Substitutions in a nanobody modelled against an ASCH domain protein

The target was an ASCH domain-containing protein from Hyphomicrobiales, and its sequence may represent one domain of the protein.

Target sequence: MHPLPNVAISIRQPWAWAIVYGGKPVENRDWSKRNPGLSFRGACCIHASQGMTRAEYEEASEFMASIGITCPDPSELQIGGIVGVTTITNIVSEMDSPWFFGPKGLVLTNTQPVDFIPAAGALGLFKWKRLPEGQETKRPKWMGSPTEPTKAARTTSQLTLGFGDEP

Starting nanobody: QVKLQESGGGLVQPGGSLRLSCASSVPVSIILNMGWYRQAPGKQRELVAGIDNRGRTNYADSVKGRFTISRDDAKNTVFLQMNSLTTEDTAVYYCNAELIIESIYNEYWGQGTQVTVSS

Co-folded model of the target and the binder:
């Protein structure tokens, strides 16, 4: 595996999961011309932001269901660290994708998962650093105890049927 | 409608210190990330220091060890303590905040405050 890029962008869960595993090809930002991130092109790490509210999770999960993607349980979502690597190839104001909300979209290609690396988030595009051992992220209690992260995208047709709940 | 107001800039001699403040019109506890960028004449705006809603910090290499970012939730304010200043730190410093509104990262900028390090 190539050395990881030293630059990252912080993204809230479960949207970071959607980018790495769910086929989401874009990061939505309301950035002005003054933001230097609009000039960035190249490889960067995907940092899963520390924290996620229950409302954020429920809204995202509902949206994903509406487009045929099953969002993982909150206990499967990683927070507060590097979860993937991607390449930002373009910045667009329009995109034919259900994942594009705008007003700007950072177009992502060649996204790959990375074994979790604890790291603090920061504004914009930032140089990330591995957190020292013992400085792990604290999870909100509502998310439950961590379980193994979901490694591969699931489709709604497969996952909905695969949960196997009988009435 | 998030408004950010910087203060604390000015003229200082090399080796001196300044403390910048950024007051927010909304509670900083709901702001995902806050921090400071700076822009020197003829250069691209660069991230200097940031702090997240849980108090974790990040710094540009050029300021690490000299600058400290902190927040005071009761005052809805983020501070940048700048020590051991050099002429290379001369720039306009801009406060920036990121919030999630309707599933989208939204950013807000202050007007900027000038820091000039000159003998």
């Amino acid at each position: 595996m190539h050395p990881l890029p030293n630059v990252a962008i912080s993204i809230r869960q479960p949207w970071a999961w959607a980018i790495v595993y769910g086929g989401k090809p874009v990061e939505n930002r309301d950035w002005s011309k003054r933001n230097p991130g609009l000039s960035f092109r190249g490889a960067c790490c995907i940092h899963a932001s520390q924290g996620m509210t229950r409302a954020e999770y429920e809204e995202a999960s509902e949206f994903m269901a509406s487009i045929g993607i099953t969002c993982p349980d909150p206990s499967e979502l990683q927070i507060g660290g590097i979860v993937g690597v991607t390449t930002i190839t373009n910045i667009v104001s329009e995109m034919d994708s259900p994942w594009f909300f705008g007003p700007k979209g950072l177009v992502l290609t060649n996204t790959q998962p990375v074994d979790f690396i604890p790291a603090a988030g920061a504004l914009g595009l930032f140089k990330w650093k591995r957190l020292p051992e013992g400085q792990e992220t604290k999870r909100p209690k509502w998310m439950g105890s961590p379980t193994e992260p979901t490694k591969a995208a699931r489709t709604t047709s497969q996952l909905t049927l695969g949960f196997g709940d009988e009435p | 409608q998030v408004k950010l107001q910087e203060s604390g800039g000015g003229l200082v001699q090399p080796g001196g210190s300044l403390r910048l403040s950024c007051a927010s019109s909304v509670p900083v506890s709901i702001i995902l990330n806050m921090g400071w960028y700076r822009q020197a004449p003829g250069k691209q705006r660069e991230l200097v220091a940031g702090i997240d809603n849980r108090g974790r910090t990040n710094y540009a290499d050029s300021v690490k060890g000299r600058f400290t970012i902190s927040r005071d939730d009761a005052k809805n304010t983020v501070f940048l303590q700048m020590n051991s200043l050099t002429t290379e730190d001369t720039a306009v410093y801009y406060c920036n905040a990121e919030l999630i509104i309707e599933s989208i990262y939204n950013e807000y900028w202050g007007q900027g405050t000038q820091v000039t390090v000159s003998s």

The site comprised the target's strand residues S10, I11 and R29, the adjoining R12, the stretch from D30 to P36 and the loop around L123. Residues were numbered sequentially along each chain, not by an antibody scheme. All structures and binding outcomes were computed, and none was measured. Each variant carried one substitution in the working design, the best obtained up to that point.

(1) Y105D was predicted to impair binding severely. The CDR3 tyrosine had packed against target S10, I11, R12 and R29, with hydrogen bonds to the backbone of S10 and D30. The aspartate variant could not be placed reliably on the target, suggesting that a short, charged side chain could not replace the broad ring.

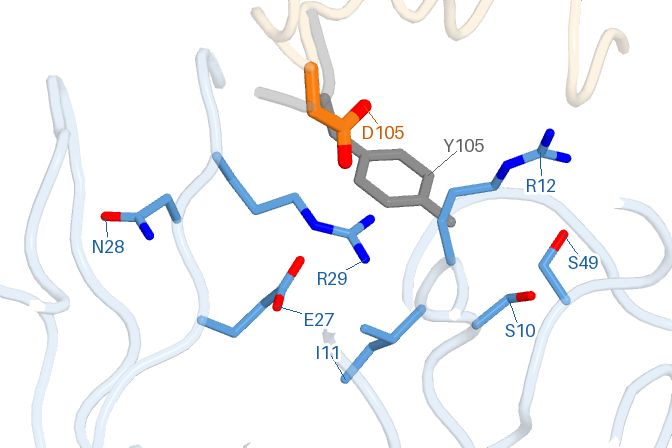
Y105D overlaid on the earlier design's pose near target S10, R12 and R29, with the old side chain gray, the new one orange and target residues blue. The close-ups each come from a single predicted structure, whose polar contacts are dashed; only those that persist from model to model count as bonds in the text.

(2) With N33V, predicted affinity decreased sharply. The CDR1 asparagine had rested against target A122 and L123, whereas valine gave no dependable model of the complex. Although both neighbours are nonpolar, a branched hydrophobic side chain apparently did not suit the position.

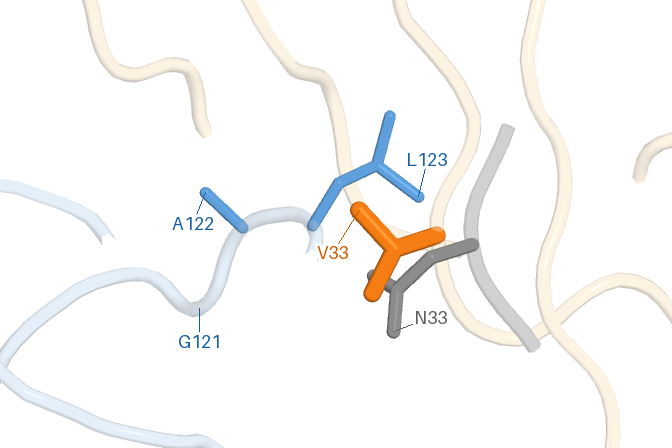
N33V beside target G121, A122 and L123.

(3) N33T was also predicted to be strongly deleterious. No reliable binding arrangement emerged to compare with asparagine's contacts on target A122 and L123. Threonine is polar but branches close to the backbone, as valine does, so shape may have mattered.

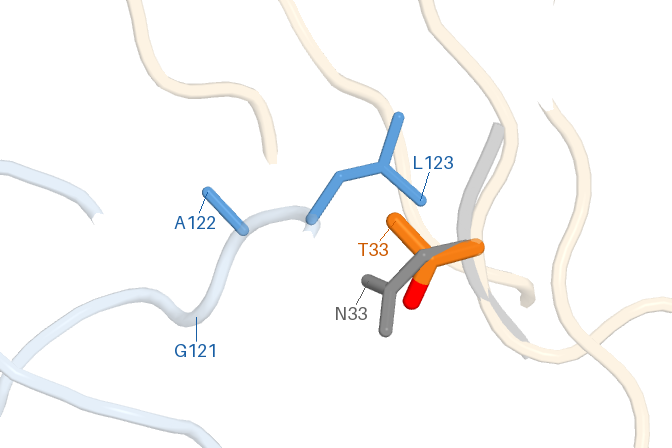
N33T with target residues G121 to L123.

(4) N33S was expected to reduce affinity. Serine kept the contact with target L123 but not A122, and hydrogen bonds were lost from binder E98 to the target G124 backbone and from binder W109 to target S32. A small, unbranched polar residue seemed to be only a partial substitute for asparagine.

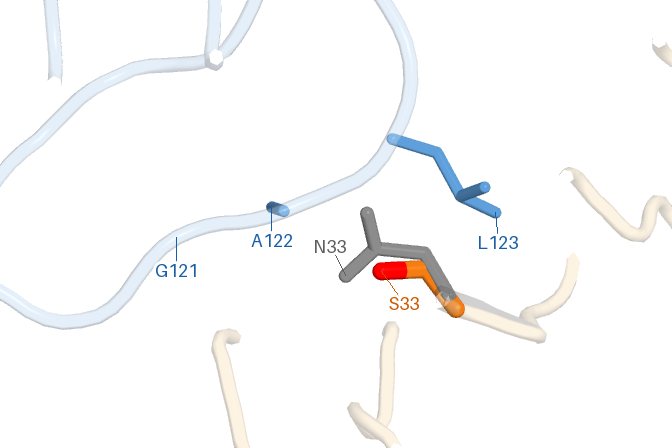
N33S next to target A122 and L123.

(5) The I100P variant was predicted to bind far worse. The CDR3 isoleucine had packed on target R12, and with proline the binder's placement became uncertain. Proline has less reach and restricts the backbone, either of which could have disturbed the loop.

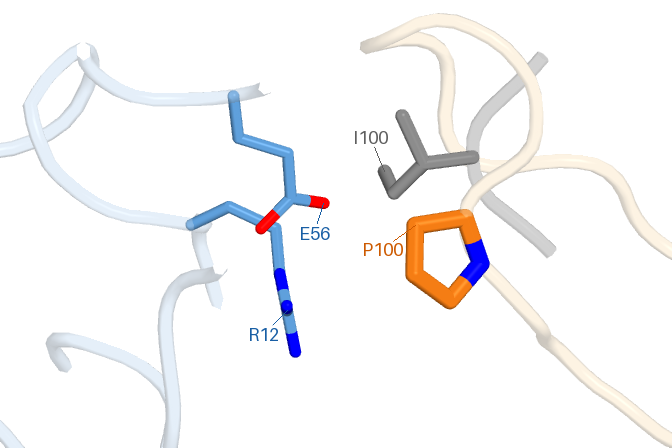
I100P near target R12 and E56.

(6) N33G was predicted to cause a large loss of affinity. Glycine removed the side chain that had met target A122 and L123, and no trustworthy complex was obtained. Together, the substitutions here suggested a need for asparagine's combination of length, polarity and lack of branching near the backbone.

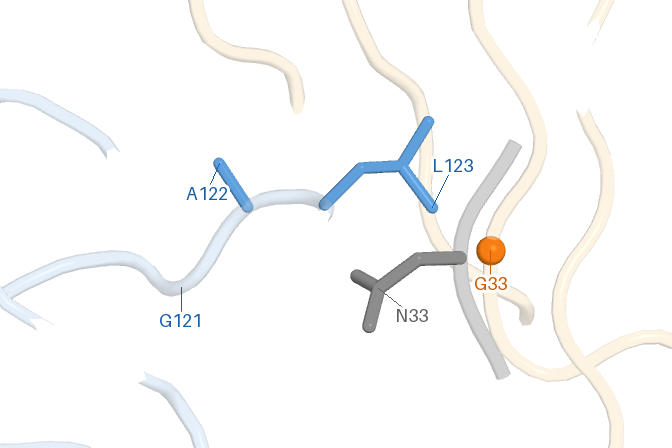
N33G alongside target G121, A122 and L123.

(7) Y105W was predicted to be neutral. Tryptophan still packed on target S10, R12 and R29, but lacked tyrosine's I11 contact and its hydrogen bonds to S10 and D30. Elsewhere, binder E107 gained a backbone hydrogen bond to target D30, with the two negative charges now close, and binder W109 lost its bond to target S32. A large aromatic face, which can stack against arginines, therefore seemed more important than the hydroxyl. Tyrosine was retained.

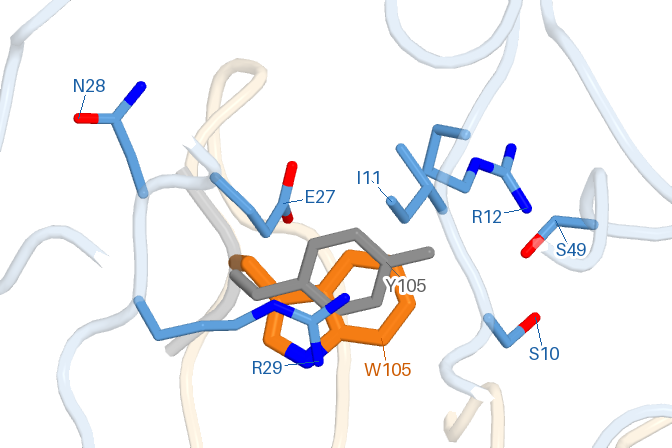
Y105W among target S10, I11, R12 and R29.

(8) R56S was predicted to improve binding. The CDR2 arginine had lain against target A120, L131 and T137, while serine only grazed A120. Binder E107 and G110 gained backbone hydrogen bonds to target D30 and R34, respectively, although E107 neared the like charge of D30 and binder W109 lost its bond to target S32. Removing a long, charged side chain from a largely nonpolar patch may have let the binder settle differently. This variant became the working design.

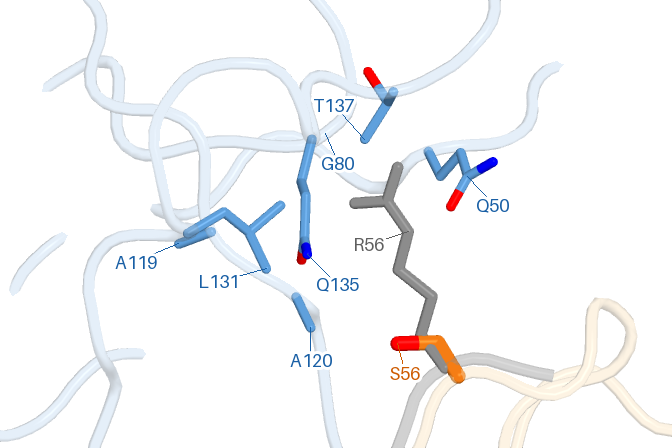
R56S near target A120, L131 and T137.

(9) Predicted affinity decreased with I100T. Threonine packed on target R12, as isoleucine had, and added a hydrogen bond to target E56, while binder N33 made contact with target A122. These gains did not explain the outcome. Isoleucine's larger nonpolar surface may have covered the aliphatic part of R12 better.

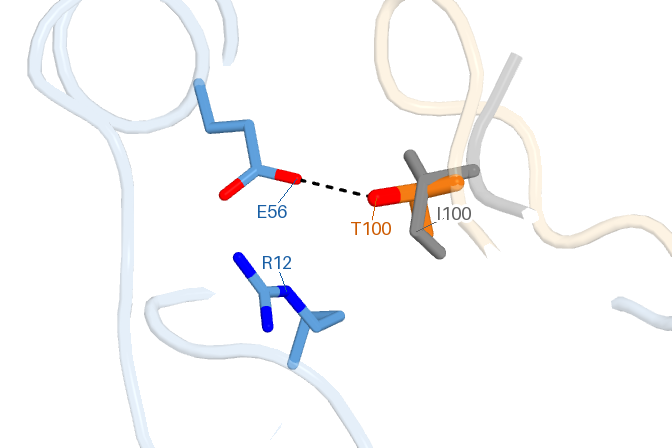
I100T with target R12 and E56.

(10) E107Q was expected to reduce affinity greatly. In CDR3, glutamine preserved the packing on target W31 and N35 and the hydrogen bond to the S32 backbone. However, the other hydrogen bonds to target D30, S32 and N35 disappeared, as did that from binder G110 to target R34. The carboxylate's ability to accept several hydrogen bonds apparently outweighed any repulsion from D30.

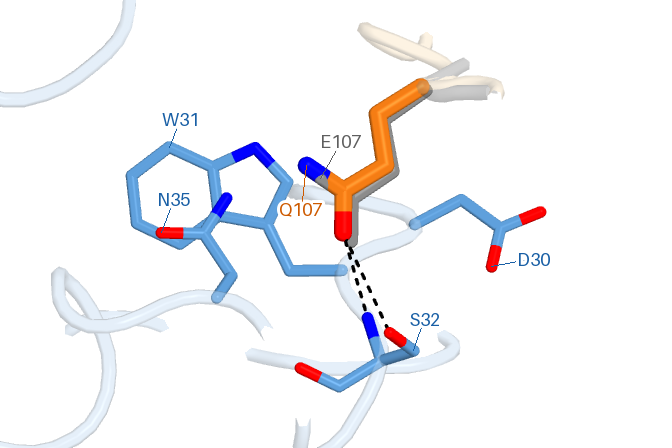
E107Q beside target D30, W31, S32 and N35.

(11) Y105P was predicted to be highly deleterious. Tyrosine had contacted target I11, R12 and R29 and bonded to the S10 and D30 backbone, but the proline variant had no well-defined position on the target. Proline lacks both an aromatic ring and a backbone NH, and the former probably mattered more, since tryptophan was tolerated without the D30 bond.

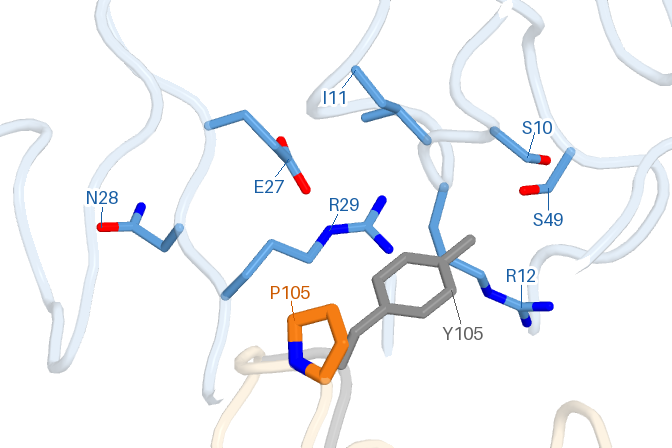
Y105P near target S10, I11, R12 and R29.

(12) I100G was predicted to impair binding substantially. Isoleucine's packing on target R12 gave way to marginal contact with R12 and E56, and binder G110 lost its hydrogen bond to target R34. New contacts from binder R45 to target R34 and from binder S103 to target F101 did not compensate, consistent with a need for nonpolar bulk at position 100.

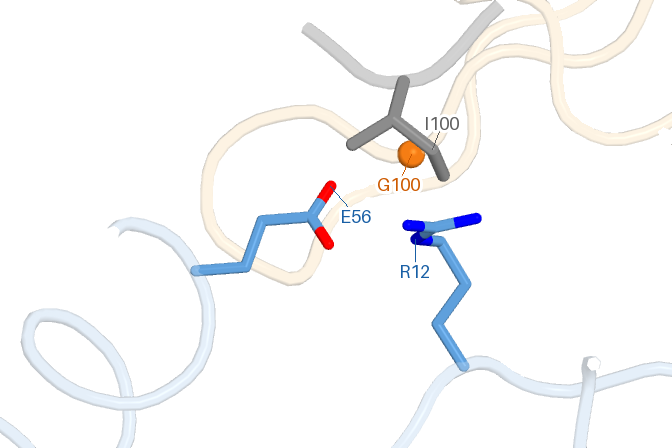
I100G next to target R12 and E56.

(13) With Y105V, the binder was predicted to bind much worse. Valine merely brushed target R12 and D30, reproducing neither tyrosine's packing nor its hydrogen bonds. Hydrophobicity without the reach and flat face of an aromatic ring appeared insufficient.

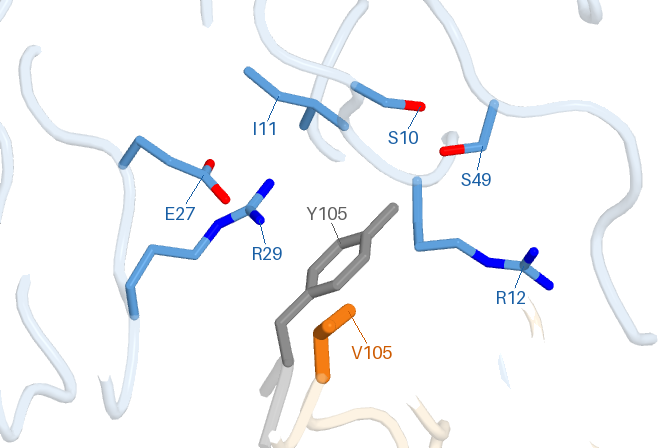
Y105V with target S10, I11, R12 and R29.

(14) S103G was predicted to be beneficial. The CDR3 serine had packed on target W15 and hydrogen-bonded to target E59, whereas glycine made only faint contact with W15 and E56. Binder W109 gained packing on target P36. The local contacts did not account for the gain, but glycine may have allowed a more comfortable loop conformation. The substitution joined R56S in the working design.

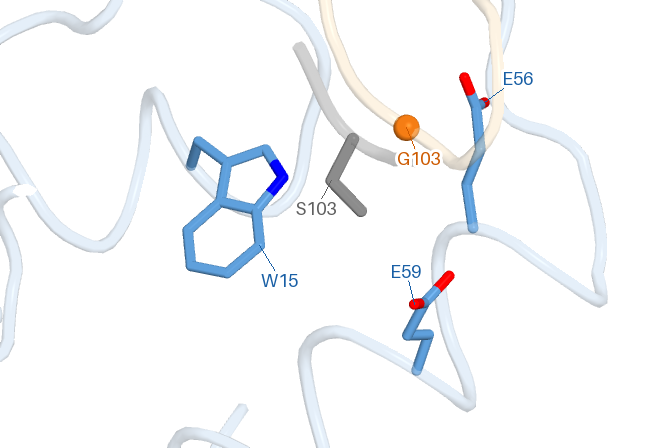
S103G near target W15, E56 and E59.

(15) N106L produced a large decrease in predicted affinity. The CDR3 asparagine had scarcely reached target D30, whereas leucine packed against it. Binder R45 and W109 both lost contact with target P36, and binder E107 no longer lay close to the charge of D30. A nonpolar group pressed against a carboxylate may have been unfavorable and shifted the neighbouring residues.

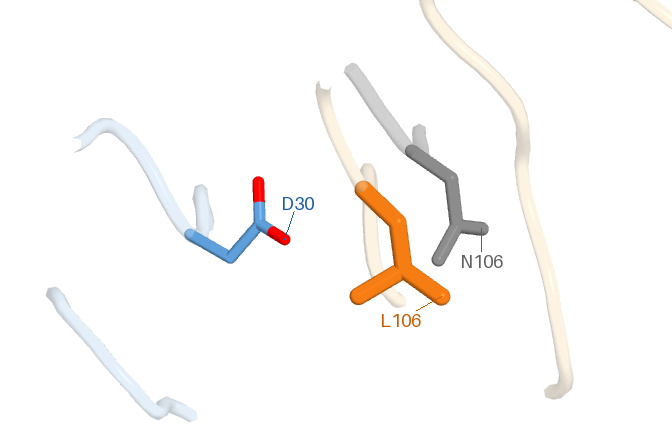
N106L beside target D30.

(16) Y105D, now combined with R56S and S103G, was again predicted to impair binding severely. Aspartate formed a salt bridge with target R29, and binder N58 gained a hydrogen bond to the target K127 backbone. Tyrosine's packing on target S10, I11, R12 and R29 was lost, along with its bond to S10. One ion pair seemed a poor exchange for this broad contact.

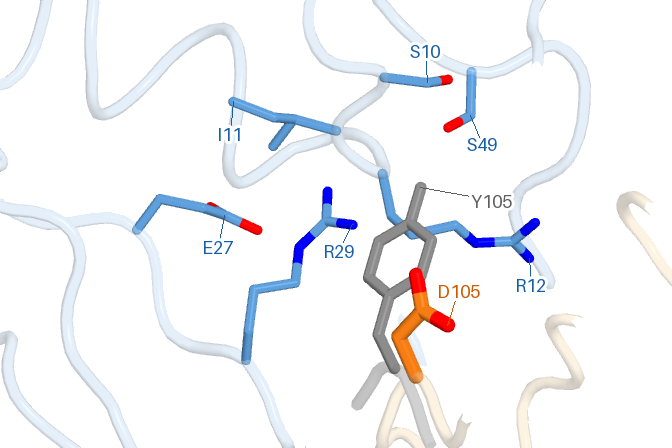
Y105D among target S10, I11, R12 and R29.

(17) L32D was predicted to be deleterious. The CDR1 leucine had lightly touched target R12 and S49, and aspartate formed a salt bridge with R12. Other polar contacts appeared, including a salt bridge from binder E98 to target R29. However, E98 lost its hydrogen bond to the target G124 backbone, and binder E107 lost its backbone bond to target D30. The added charge may have rearranged the interface at the expense of these bonds.

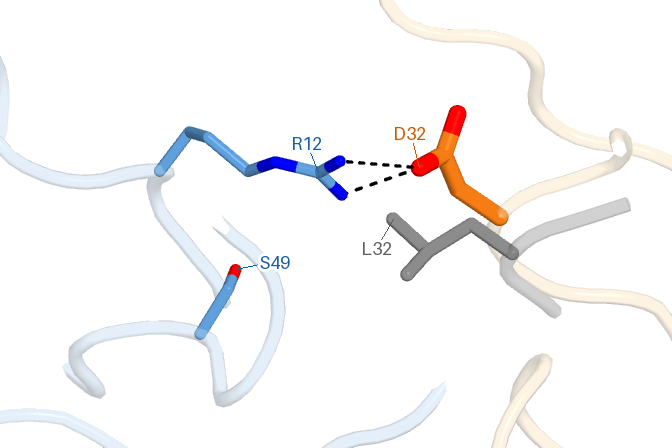
L32D with target R12 and S49.

(18) I100T, in the design carrying R56S and S103G, was expected to reduce affinity sharply. Where isoleucine had packed on target R12, threonine now only skimmed R12 and E56. Binder R45 lost its contact with target P36 and binder E107 its backbone bond to target D30, although binder N58 bonded to the target K127 backbone. The smaller, polar side chain again appeared to support CDR3 less well.

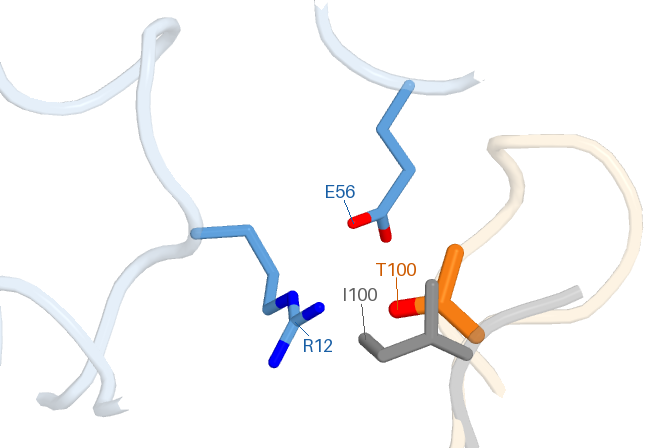
I100T near target R12 and E56.

The best design overall was that of variant 14, carrying R56S and S103G. It was predicted to bind far better than the starting nanobody, and its interface was modelled with confidence.

Final sequence: QVKLQESGGGLVQPGGSLRLSCASSVPVSIILNMGWYRQAPGKQRELVAGIDNRGSTNYADSVKGRFTISRDDAKNTVFLQMNSLTTEDTAVYYCNAELIIEGIYNEYWGQGTQVTVSS

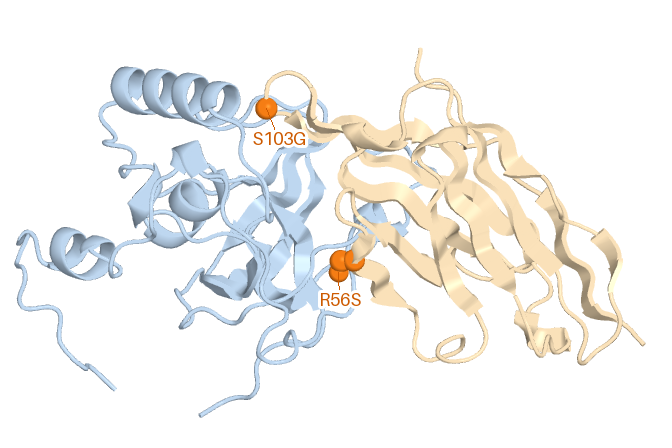
The final complex, with the target pale blue, the binder pale orange and the side chains that differ from the start as orange spheres.

The predictions favored a binder with a large aromatic residue at position 105 against target S10, R12 and R29, and a bulky nonpolar one, isoleucine, at 100 against R12. They also favored glutamate at 107 to hydrogen-bond with target S32 and N35, and asparagine at 33 against target A122 and L123. Binder Y37, L47, N96 and E98 also surrounded target L123, and Y37, Q44, R45 and W109 met target P36, but these positions were not varied. Small residues were preferred at two positions, serine at 56 and glycine at 103, even though both gave up direct contacts. The predictions argued against shrinking the side chains at 33, 100 or 105, neutralizing E107, placing leucine at 106 beside target D30, or introducing aspartate at 32 or 105 to pair with the target's arginines.